The target is thioredoxin from Pontimonas.

Target sequence: MPVTITLIGKPGCHLCDDARAVIAEVADDALDVEFDEVSLDDNPLWSELYGELIPVVLVNGKELAHWRVDKKELSHAVNTALAEAS

Starting binder, a nanobody (both chains are numbered sequentially): QVQLVESGGGLVQTGDSLRLSCAASGRTENLNILGWFRQAPGKERELVAAIFIVFGPTYYADFAKGRFTISRDNAKNMLYLRMSSLKPEDTAVYYCAAFEPIYVGRRAVLEIYWGQGTQVTVSS

The predicted pose of the binder on its target:
Amino acid sequence: MPVTITLIGKPGCHLCDDARAVIAEVADDALDVEFDEVSLDDNPLWSELYGELIPVVLVNGKELAHWRVDKKELSHAVNTALAEAS
Amino acid sequence: QVQLVESGGGLVQTGDSLRLSCAASGRTENLNILGWFRQAPGKERELVAAIFIVFGPTYYADFAKGRFTISRDNAKNMLYLRMSSLKPEDTAVYYCAAFEPIYVGRRAVLEIYWGQGTQVTVSS
Repeated sequence: MPVTITLIGKPGCHLCDDARAVIAEVADDALDVEFDEVSLDDNPLWSELYGELIPVVLVNGKELAHWRVDKKELSHAVNTALAEAS
Repeated sequence: QVQLVESGGGLVQTGDSLRLSCAASGRTENLNILGWFRQAPGKERELVAAIFIVFGPTYYADFAKGRFTISRDNAKNMLYLRMSSLKPEDTAVYYCAAFEPIYVGRRAVLEIYWGQGTQVTVSS
């Protein structure tokens, strides 16, 4: 079962671009990792709740970080989730 | 599997204070956000305030800033909304809400659990 990294963000968000780059590095280093984005532009409820916190990174739905995400922290969370799935 | 039960609503006068309570039960360990919404007659349901369980910050709608305070008692699984300086415009049914991210495939969706609501009526 793959581990899913979810980014809550929007287009034109510079901090979101930084988060995407960190996620790409972590996803490149691991098997069975999936990535998806929730865009606030098309999701009014998400925008109301998360609008001042974006970018938000979830690992299998668990809130990991907001505004900035550390590569080591994300790698650890992903590896922990992969171990639990096996 | 989350159950939310609101209490504390009622009829009050302009300028009064009122505290709403919400008891959460069931499988609450995966919830990310707890909040209060309200719906006045003929209007859409709107967010009043929210609290992030893991991250910690609180959110307030503009009409609530300076007048309303959201708080949580972790030990009792209780969510509160303290409302002060109440106005007739605050008349609405107030709903407790809880949010859990769930997945349909890889797509995250917010599962929403609602209480049944408690009426607040502010007379002039």

None of these binders has been made or tested, so every structure and outcome here is a prediction.

## Mutant 1: V54→Y

The binder's V54, in CDR2, only grazes the target's E63. What does V54→Y do?

Result: Predicted binding is reduced, so the starting design stays. The tyrosine rests against E63, while the binder's R106 loses touch with the target's D36. With other contacts gained elsewhere, the cause is unclear.

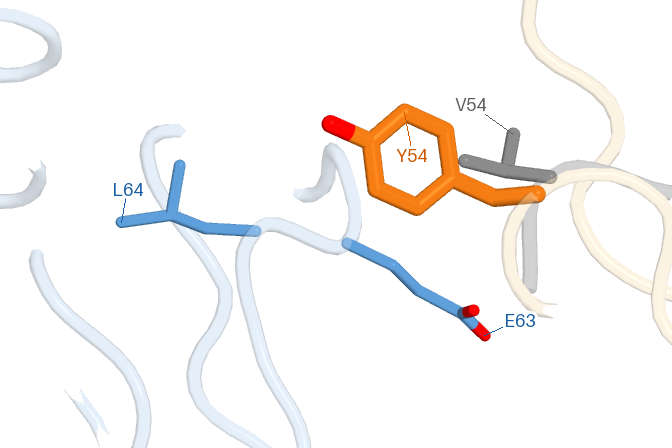
V54→Y near the target's E63 and L64, with the old side chain gray, the new one orange and target residues blue. In every panel, a dashed line is a polar contact in that particular model; the text follows the consensus of the predictions, so the two can differ.

## Mutant 2: F99→Y, I112→L

In CDR3, F99 lies against the target's L45 and L49, and I112 against L45. How does the binder fare with F99→Y and I112→L?

Result: It is far less likely to bind, by the model, which finds no reliable placement for it. A hydroxyl among leucines may be costly, but either mutation could be responsible. Both are dropped.

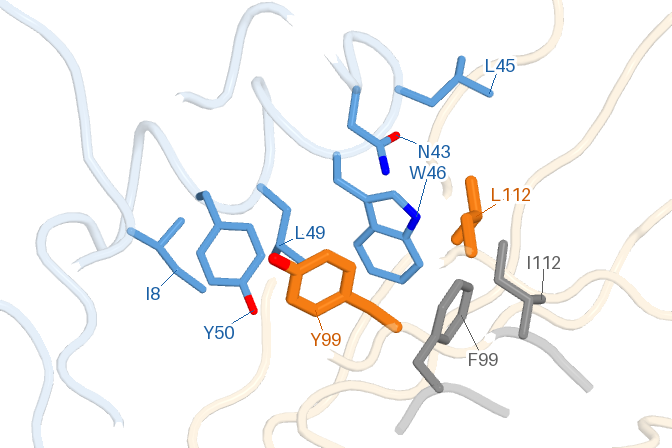
F99→Y and I112→L with the target's L45, W46, L49 and Y50.

## Mutant 3: F55→R

The CDR2 residue F55 nestles among the target's V56, E63, L64, A65 and H66. What happens with F55→R?

Result: The mutation is predicted to be very harmful and is discarded. No dependable complex emerges. Despite the nearby glutamate, this largely nonpolar site probably suits a hydrophobic group better than a charge.

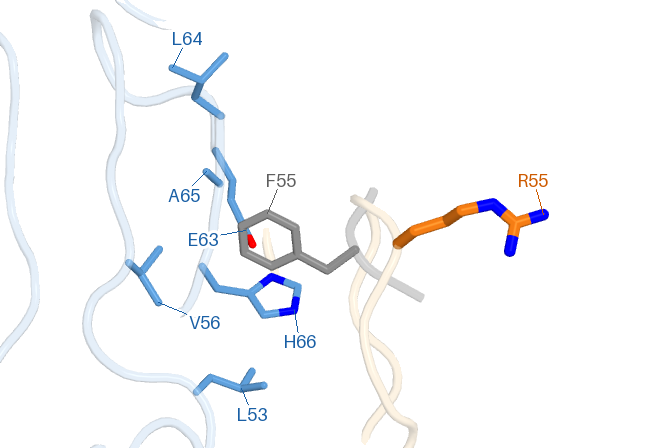
F55→R beside the target's V56 and E63 through H66.

## Mutant 4: Y103→R

Y103, in CDR3, touches the target's T4, N60 and G61, and hydrogen-bonds to T6 and the G61 backbone. How does Y103→R compare?

Result: It is expected to reduce affinity, so tyrosine stays. The arginine forms salt bridges with the target's E34 and D36 but gives up the tyrosine's contacts. Ion pairs that compete with water may be poor payment for a well-seated ring.

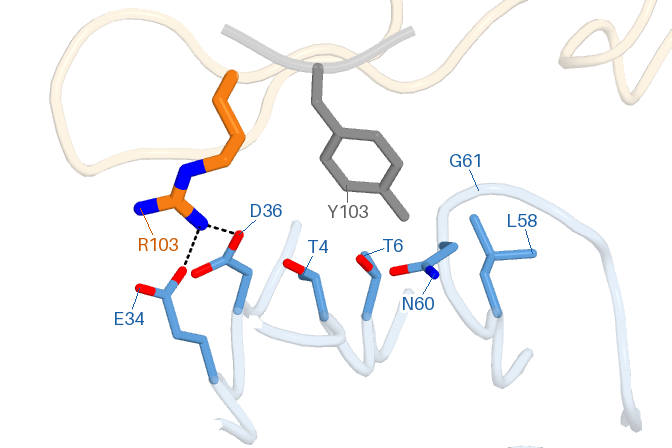
Y103→R among the target's T4, T6, E34, D36, N60 and G61.

## Mutant 5: F99→I

F99 sits against the target's L45 and L49. What does F99→I do on its own?

Result: Predicted binding is improved, making this the best design so far. The isoleucine keeps the L49 contact and adds none. A smaller nonpolar side chain may let the loop settle more comfortably against the target's helix.

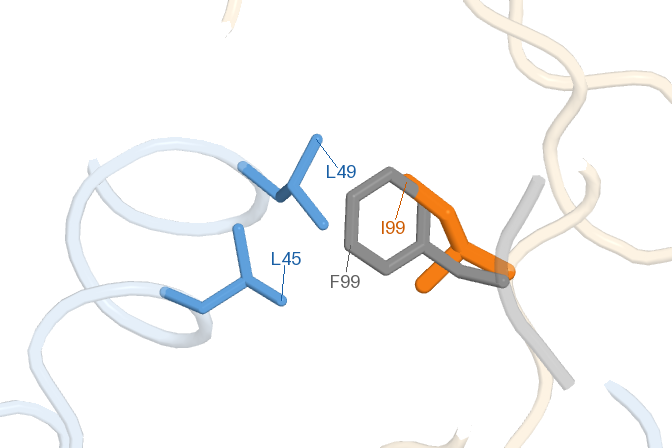
F99→I next to the target's L45 and L49.

## Mutant 6: I99→P

The binder's I99 now leans on the target's L49. What follows from I99→P?

Result: Predicted binding is about unchanged, and isoleucine is retained. Proline touches the target's W46 and L49, and CDR3 gains backbone hydrogen bonds, but the binder's F52 and F55 lose some packing. These changes may cancel out.

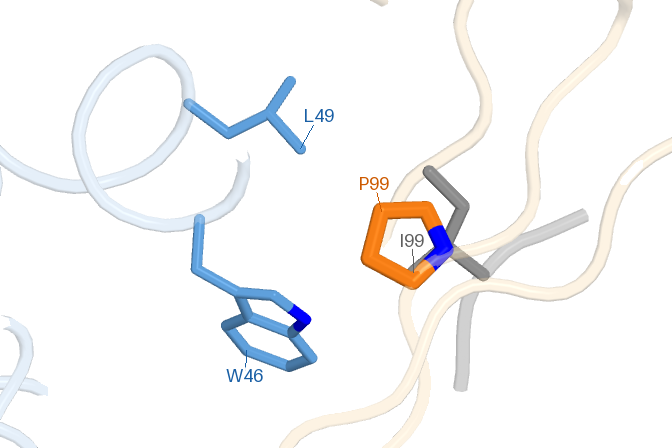
I99→P next to the target's W46 and L49.

## Mutant 7: F55→L, P57→F, V109→W

F55 contacts the target's V56, E63, A65 and H66, while P57 just brushes its L53 and V109 its W46. What do F55→L, P57→F and V109→W do together?

Result: The set is predicted to be harmless, but brings no clear gain and is not kept. Leucine preserves those F55 contacts, phenylalanine reaches L53, and tryptophan still only skims W46. In this combination, at least, position 55 need not be aromatic.

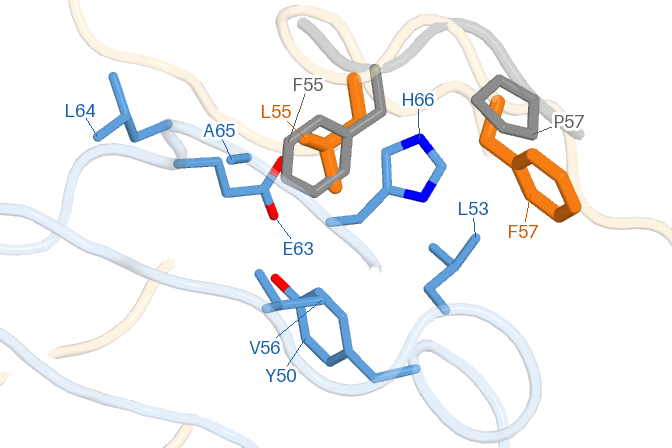
F55→L and P57→F with the target's L53, V56 and E63 through H66.

## Mutant 8: R107→H, V109→E

In CDR3, R107 forms a salt bridge with the target's D36, and V109 hardly meets its W46. What is the effect of R107→H with V109→E?

Result: The pair is expected to enhance affinity and becomes the best design so far. Histidine hydrogen-bonds to D36, so a salt bridge there seems dispensable. The glutamate stays at the fringe, where water may suit it better than it did valine. The credit cannot be divided.

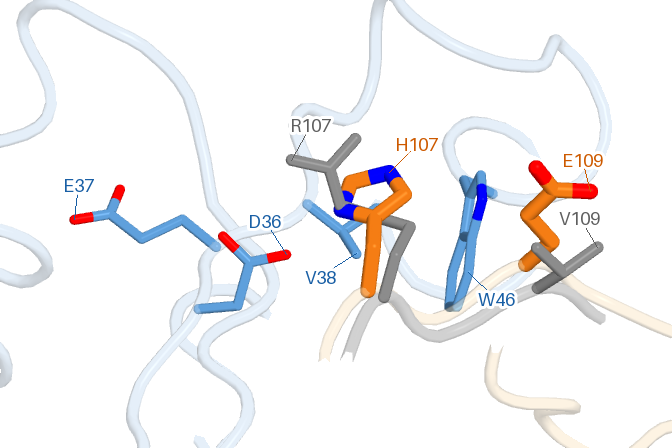
R107→H and V109→E near the target's D36, V38 and W46.

## Mutant 9: F52→I, P57→I, E111→A

The binder's F52 covers the target's L49, Y50 and L53, P57 makes only slight contact with L53, and E111 has no lasting partner. How do F52→I, P57→I and E111→A fare?

Result: This mutant is more likely to bind, by the model, and takes over as the best design so far. I52 meets the target's Y50 and E63, I57 spans its L53 and H66, and A111 remains off the interface. The isoleucines may share this surface more effectively, though no mutation is tested alone.

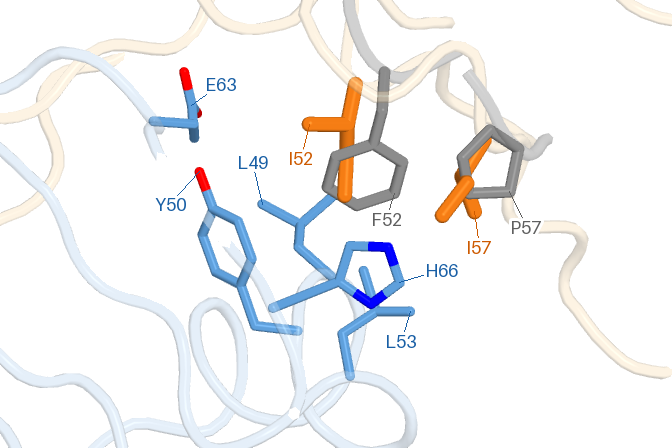
F52→I and P57→I with the target's L49, Y50, L53, E63 and H66.

## Mutant 10: A50→M, I52→P, F55→H

In CDR2, A50 grazes the target's L49, I52 touches its Y50 and E63, and F55 fills the site between V56 and H66. What comes of A50→M, I52→P and F55→H?

Result: Predicted binding is sharply reduced, and none is kept. Methionine reaches the target's L49 and proline shifts to L53. Histidine hydrogen-bonds to E63 and H66 but abandons V56, L64 and A65, and the binder's N32 lets go of E63. Lost nonpolar packing or a loop distorted by proline could explain it.

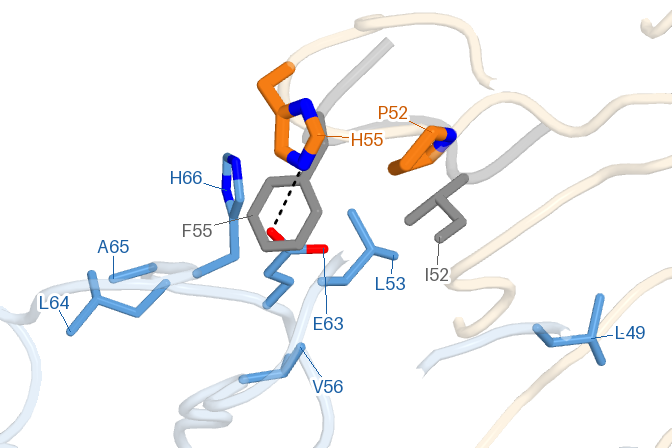
F55→H and I52→P with the target's L53, V56 and E63 through H66.

## Mutant 11: N32→V, F55→L, I57→E

N32, in CDR1, hydrogen-bonds to the target's E63 and G61 backbone. F55 occupies its site by the target's V56, and I57 touches L53 and H66. What about N32→V, F55→L and I57→E?

Result: These mutations are expected to reduce affinity greatly and are set aside. The model cannot place the binder with confidence. Since F55→L was tolerated in mutant 7, suspicion falls more on removing the asparagine's hydrogen bonds or putting a charge beside L53.

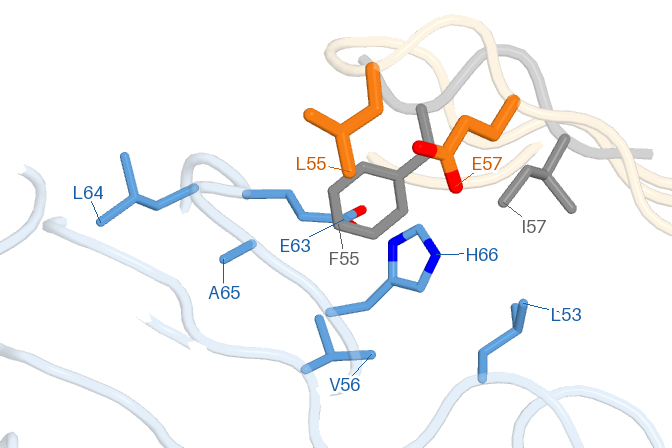
F55→L and I57→E near the target's L53, V56 and E63 through H66.

## Mutant 12: I99→N, L110→F

In the best design so far, I99 touches the target's L45 and L49, and L110 its L45 and W46. How do I99→N and L110→F change things?

Result: The pair is predicted to be very harmful and goes no further. Asparagine moves to the target's W46 and phenylalanine to I8 and N43, both leaving L45, while contacts in the other loops rearrange. A polar group and a bulkier ring may together unseat the binder from this greasy patch.

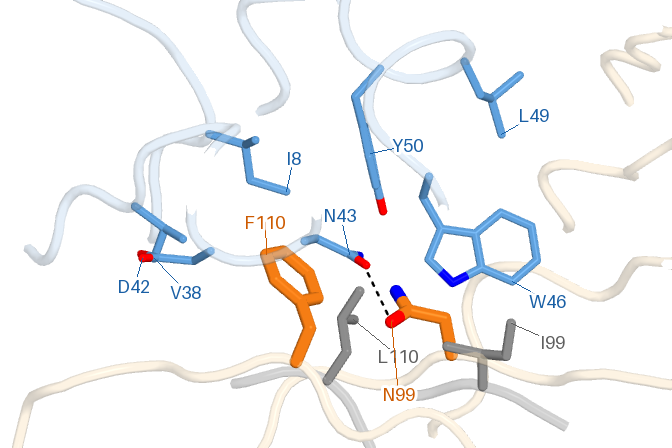
L110→F and I99→N with the target's I8, N43, W46 and L49.

## Mutant 13: I33→L, Y103→K, I112→F

The binder's I33 contacts the target's L49 and Y50, Y103 hydrogen-bonds to its T6 and G61, and I112 rests on its L45. What do I33→L, Y103→K and I112→F bring?

Result: By the model, the mutant is much less likely to bind, so it is dropped. Leucine retains only L49, and phenylalanine finds no steady partner. Lysine touches the target's T4 and pairs with E34 but loses the tyrosine's hydrogen bonds. That echoes mutant 4, though all three mutations may contribute.

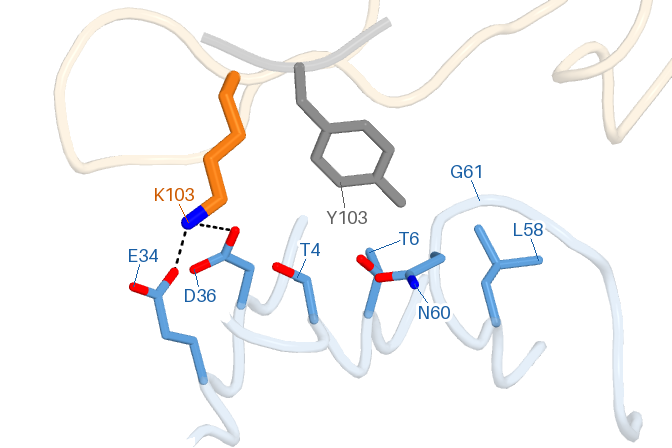
Y103→K among the target's T4, T6, E34, D36 and G61.

## Mutant 14: I33→V, P101→I, R106→G

I33 lies against the target's L49 and Y50, P101 against its L58 and G61, and R106 against its E34 and D36. What happens with I33→V, P101→I and R106→G?

Result: Predicted binding is improved, and this is now the best design so far. Valine keeps L49, isoleucine bridges the target's W46 and L58, and glycine scarcely reaches D36. The binder's H107 now nestles against the target's D36 and V38. Added hydrophobic contact and a more pliable CDR3 are both plausible reasons.

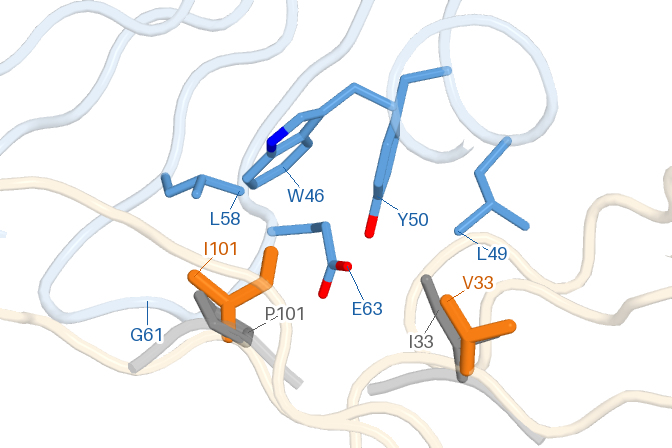
P101→I and I33→V with the target's W46, L49, Y50, L58 and G61.

## Mutant 15: N32→D, A50→P

The binder's N32 hydrogen-bonds to the target's G61 backbone and E63, while A50 only brushes its L49. How do N32→D and A50→P fare?

Result: They are expected to reduce affinity and are not adopted. Proline contacts L49, and aspartate gains a salt bridge with the target's K62. However, aspartate cannot donate the asparagine's hydrogen bonds and sits close to the like-charged E63, a likely cost, although the proline may matter too.

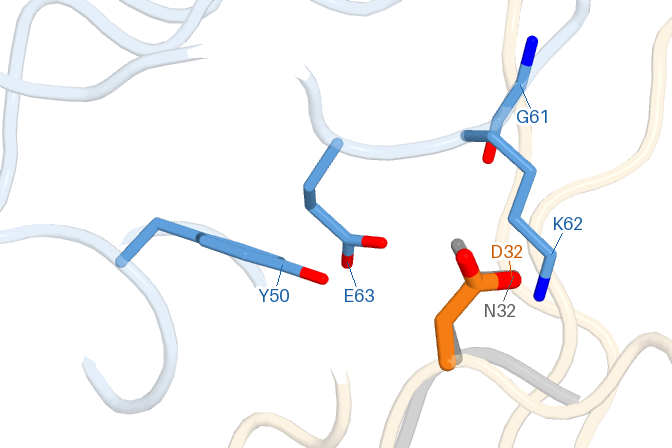
N32→D beside the target's G61, K62 and E63.

## Mutant 16: V54→S, F55→I, H107→D

V54 touches the target's K62 and E63, F55 lies among V56 and E63 through H66, and H107 hydrogen-bonds to D36 and touches V38. What do V54→S, F55→I and H107→D do?

Result: Predicted binding is greatly reduced, and the set is discarded. Serine hydrogen-bonds to the target's E63, but isoleucine contacts only L53 and H66, and the new aspartate faces D36. Charge repulsion and a partly vacated site probably both contribute.

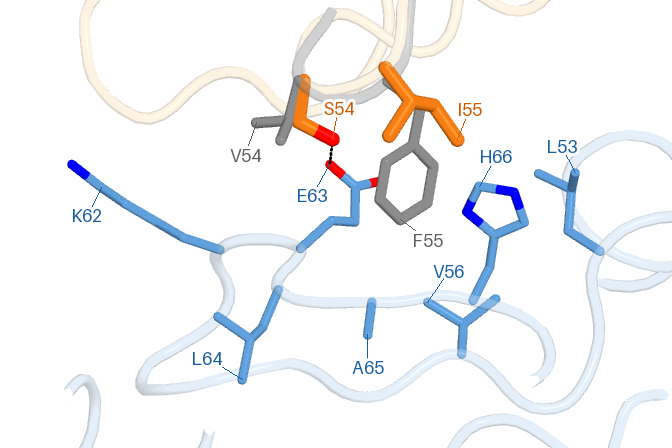
F55→I and V54→S with the target's L53, V56 and K62 through H66.

## Mutant 17: Y59→F, L110→Y

The binder's Y59 rests on the target's E48, and L110 on its L45 and W46. What is the effect of Y59→F with L110→Y?

Result: The pair is predicted to be harmful and is left out. Phenylalanine hardly reaches E48. Tyrosine keeps L45 and W46, but the binder's I101 and I112 lose the target's L58 and L45, respectively, perhaps because the larger ring crowds CDR3.

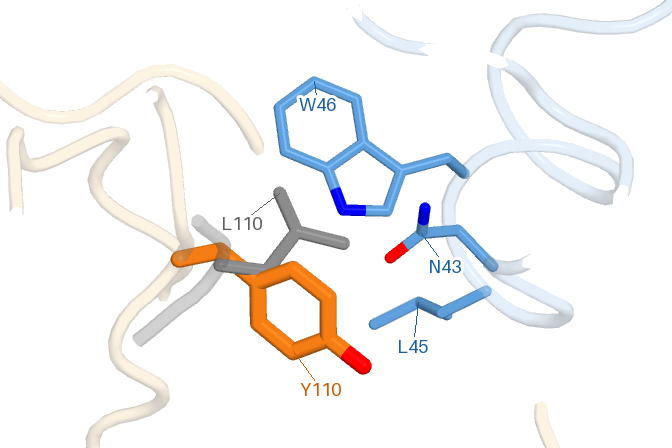
L110→Y near the target's N43, L45 and W46.

## What this target wants

The best design overall is mutant 14, carrying I33→V, F52→I, P57→I, F99→I, P101→I, R106→G, R107→H, V109→E and E111→A. Its modelled interface is confident, and it is predicted to bind far better than the starting design.

Final sequence: QVQLVESGGGLVQTGDSLRLSCAASGRTENLNVLGWFRQAPGKERELVAAIIIVFGITYYADFAKGRFTISRDNAKNMLYLRMSSLKPEDTAVYYCAAIEIIYVGGHAELAIYWGQGTQVTVSS

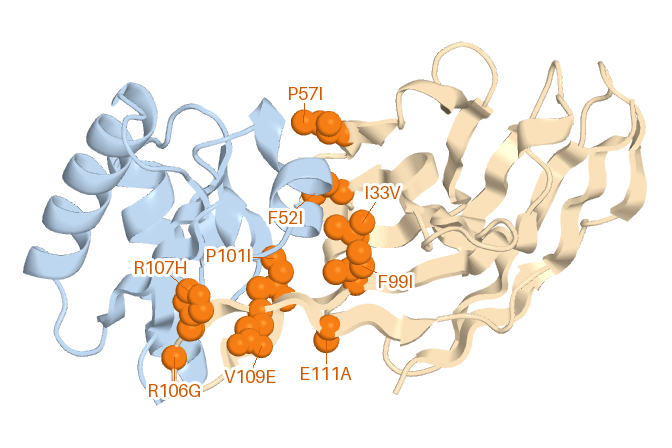
The final complex, with the target pale blue, the binder pale orange and the side chains that differ from the start as orange spheres.

The predictions favor modest aliphatic side chains against the target's L45, W46, L49, Y50, L53 and L58, supplied by the binder's V33, I52, I57, I101, L110 and I112. Isoleucine is also preferred to phenylalanine at binder position 99, the only gain traced to a single mutation, though I99 has no steady contact in the final model.

Rings are favored at the binder's F55, in the site around the target's V56, L64 and A65, and at Y103, which hydrogen-bonds to the target's T6 and G61. Leucine at 55 is tolerated in one combination. The polar contacts favor hydrogen-bond donors: the binder's N32 for the target's G61 and E63, and H107 for its D36.

The predictions argue against arginine at binder position 55 or 103 and tyrosine at 54. With less certainty, since these came with other mutations, they also disfavor acids facing the target's D36 or E63, polar groups at binder positions 57 and 99, and aromatic rings at 110 or 112. Every mutant that gains a salt bridge while giving up existing hydrogen bonds is predicted to bind less well.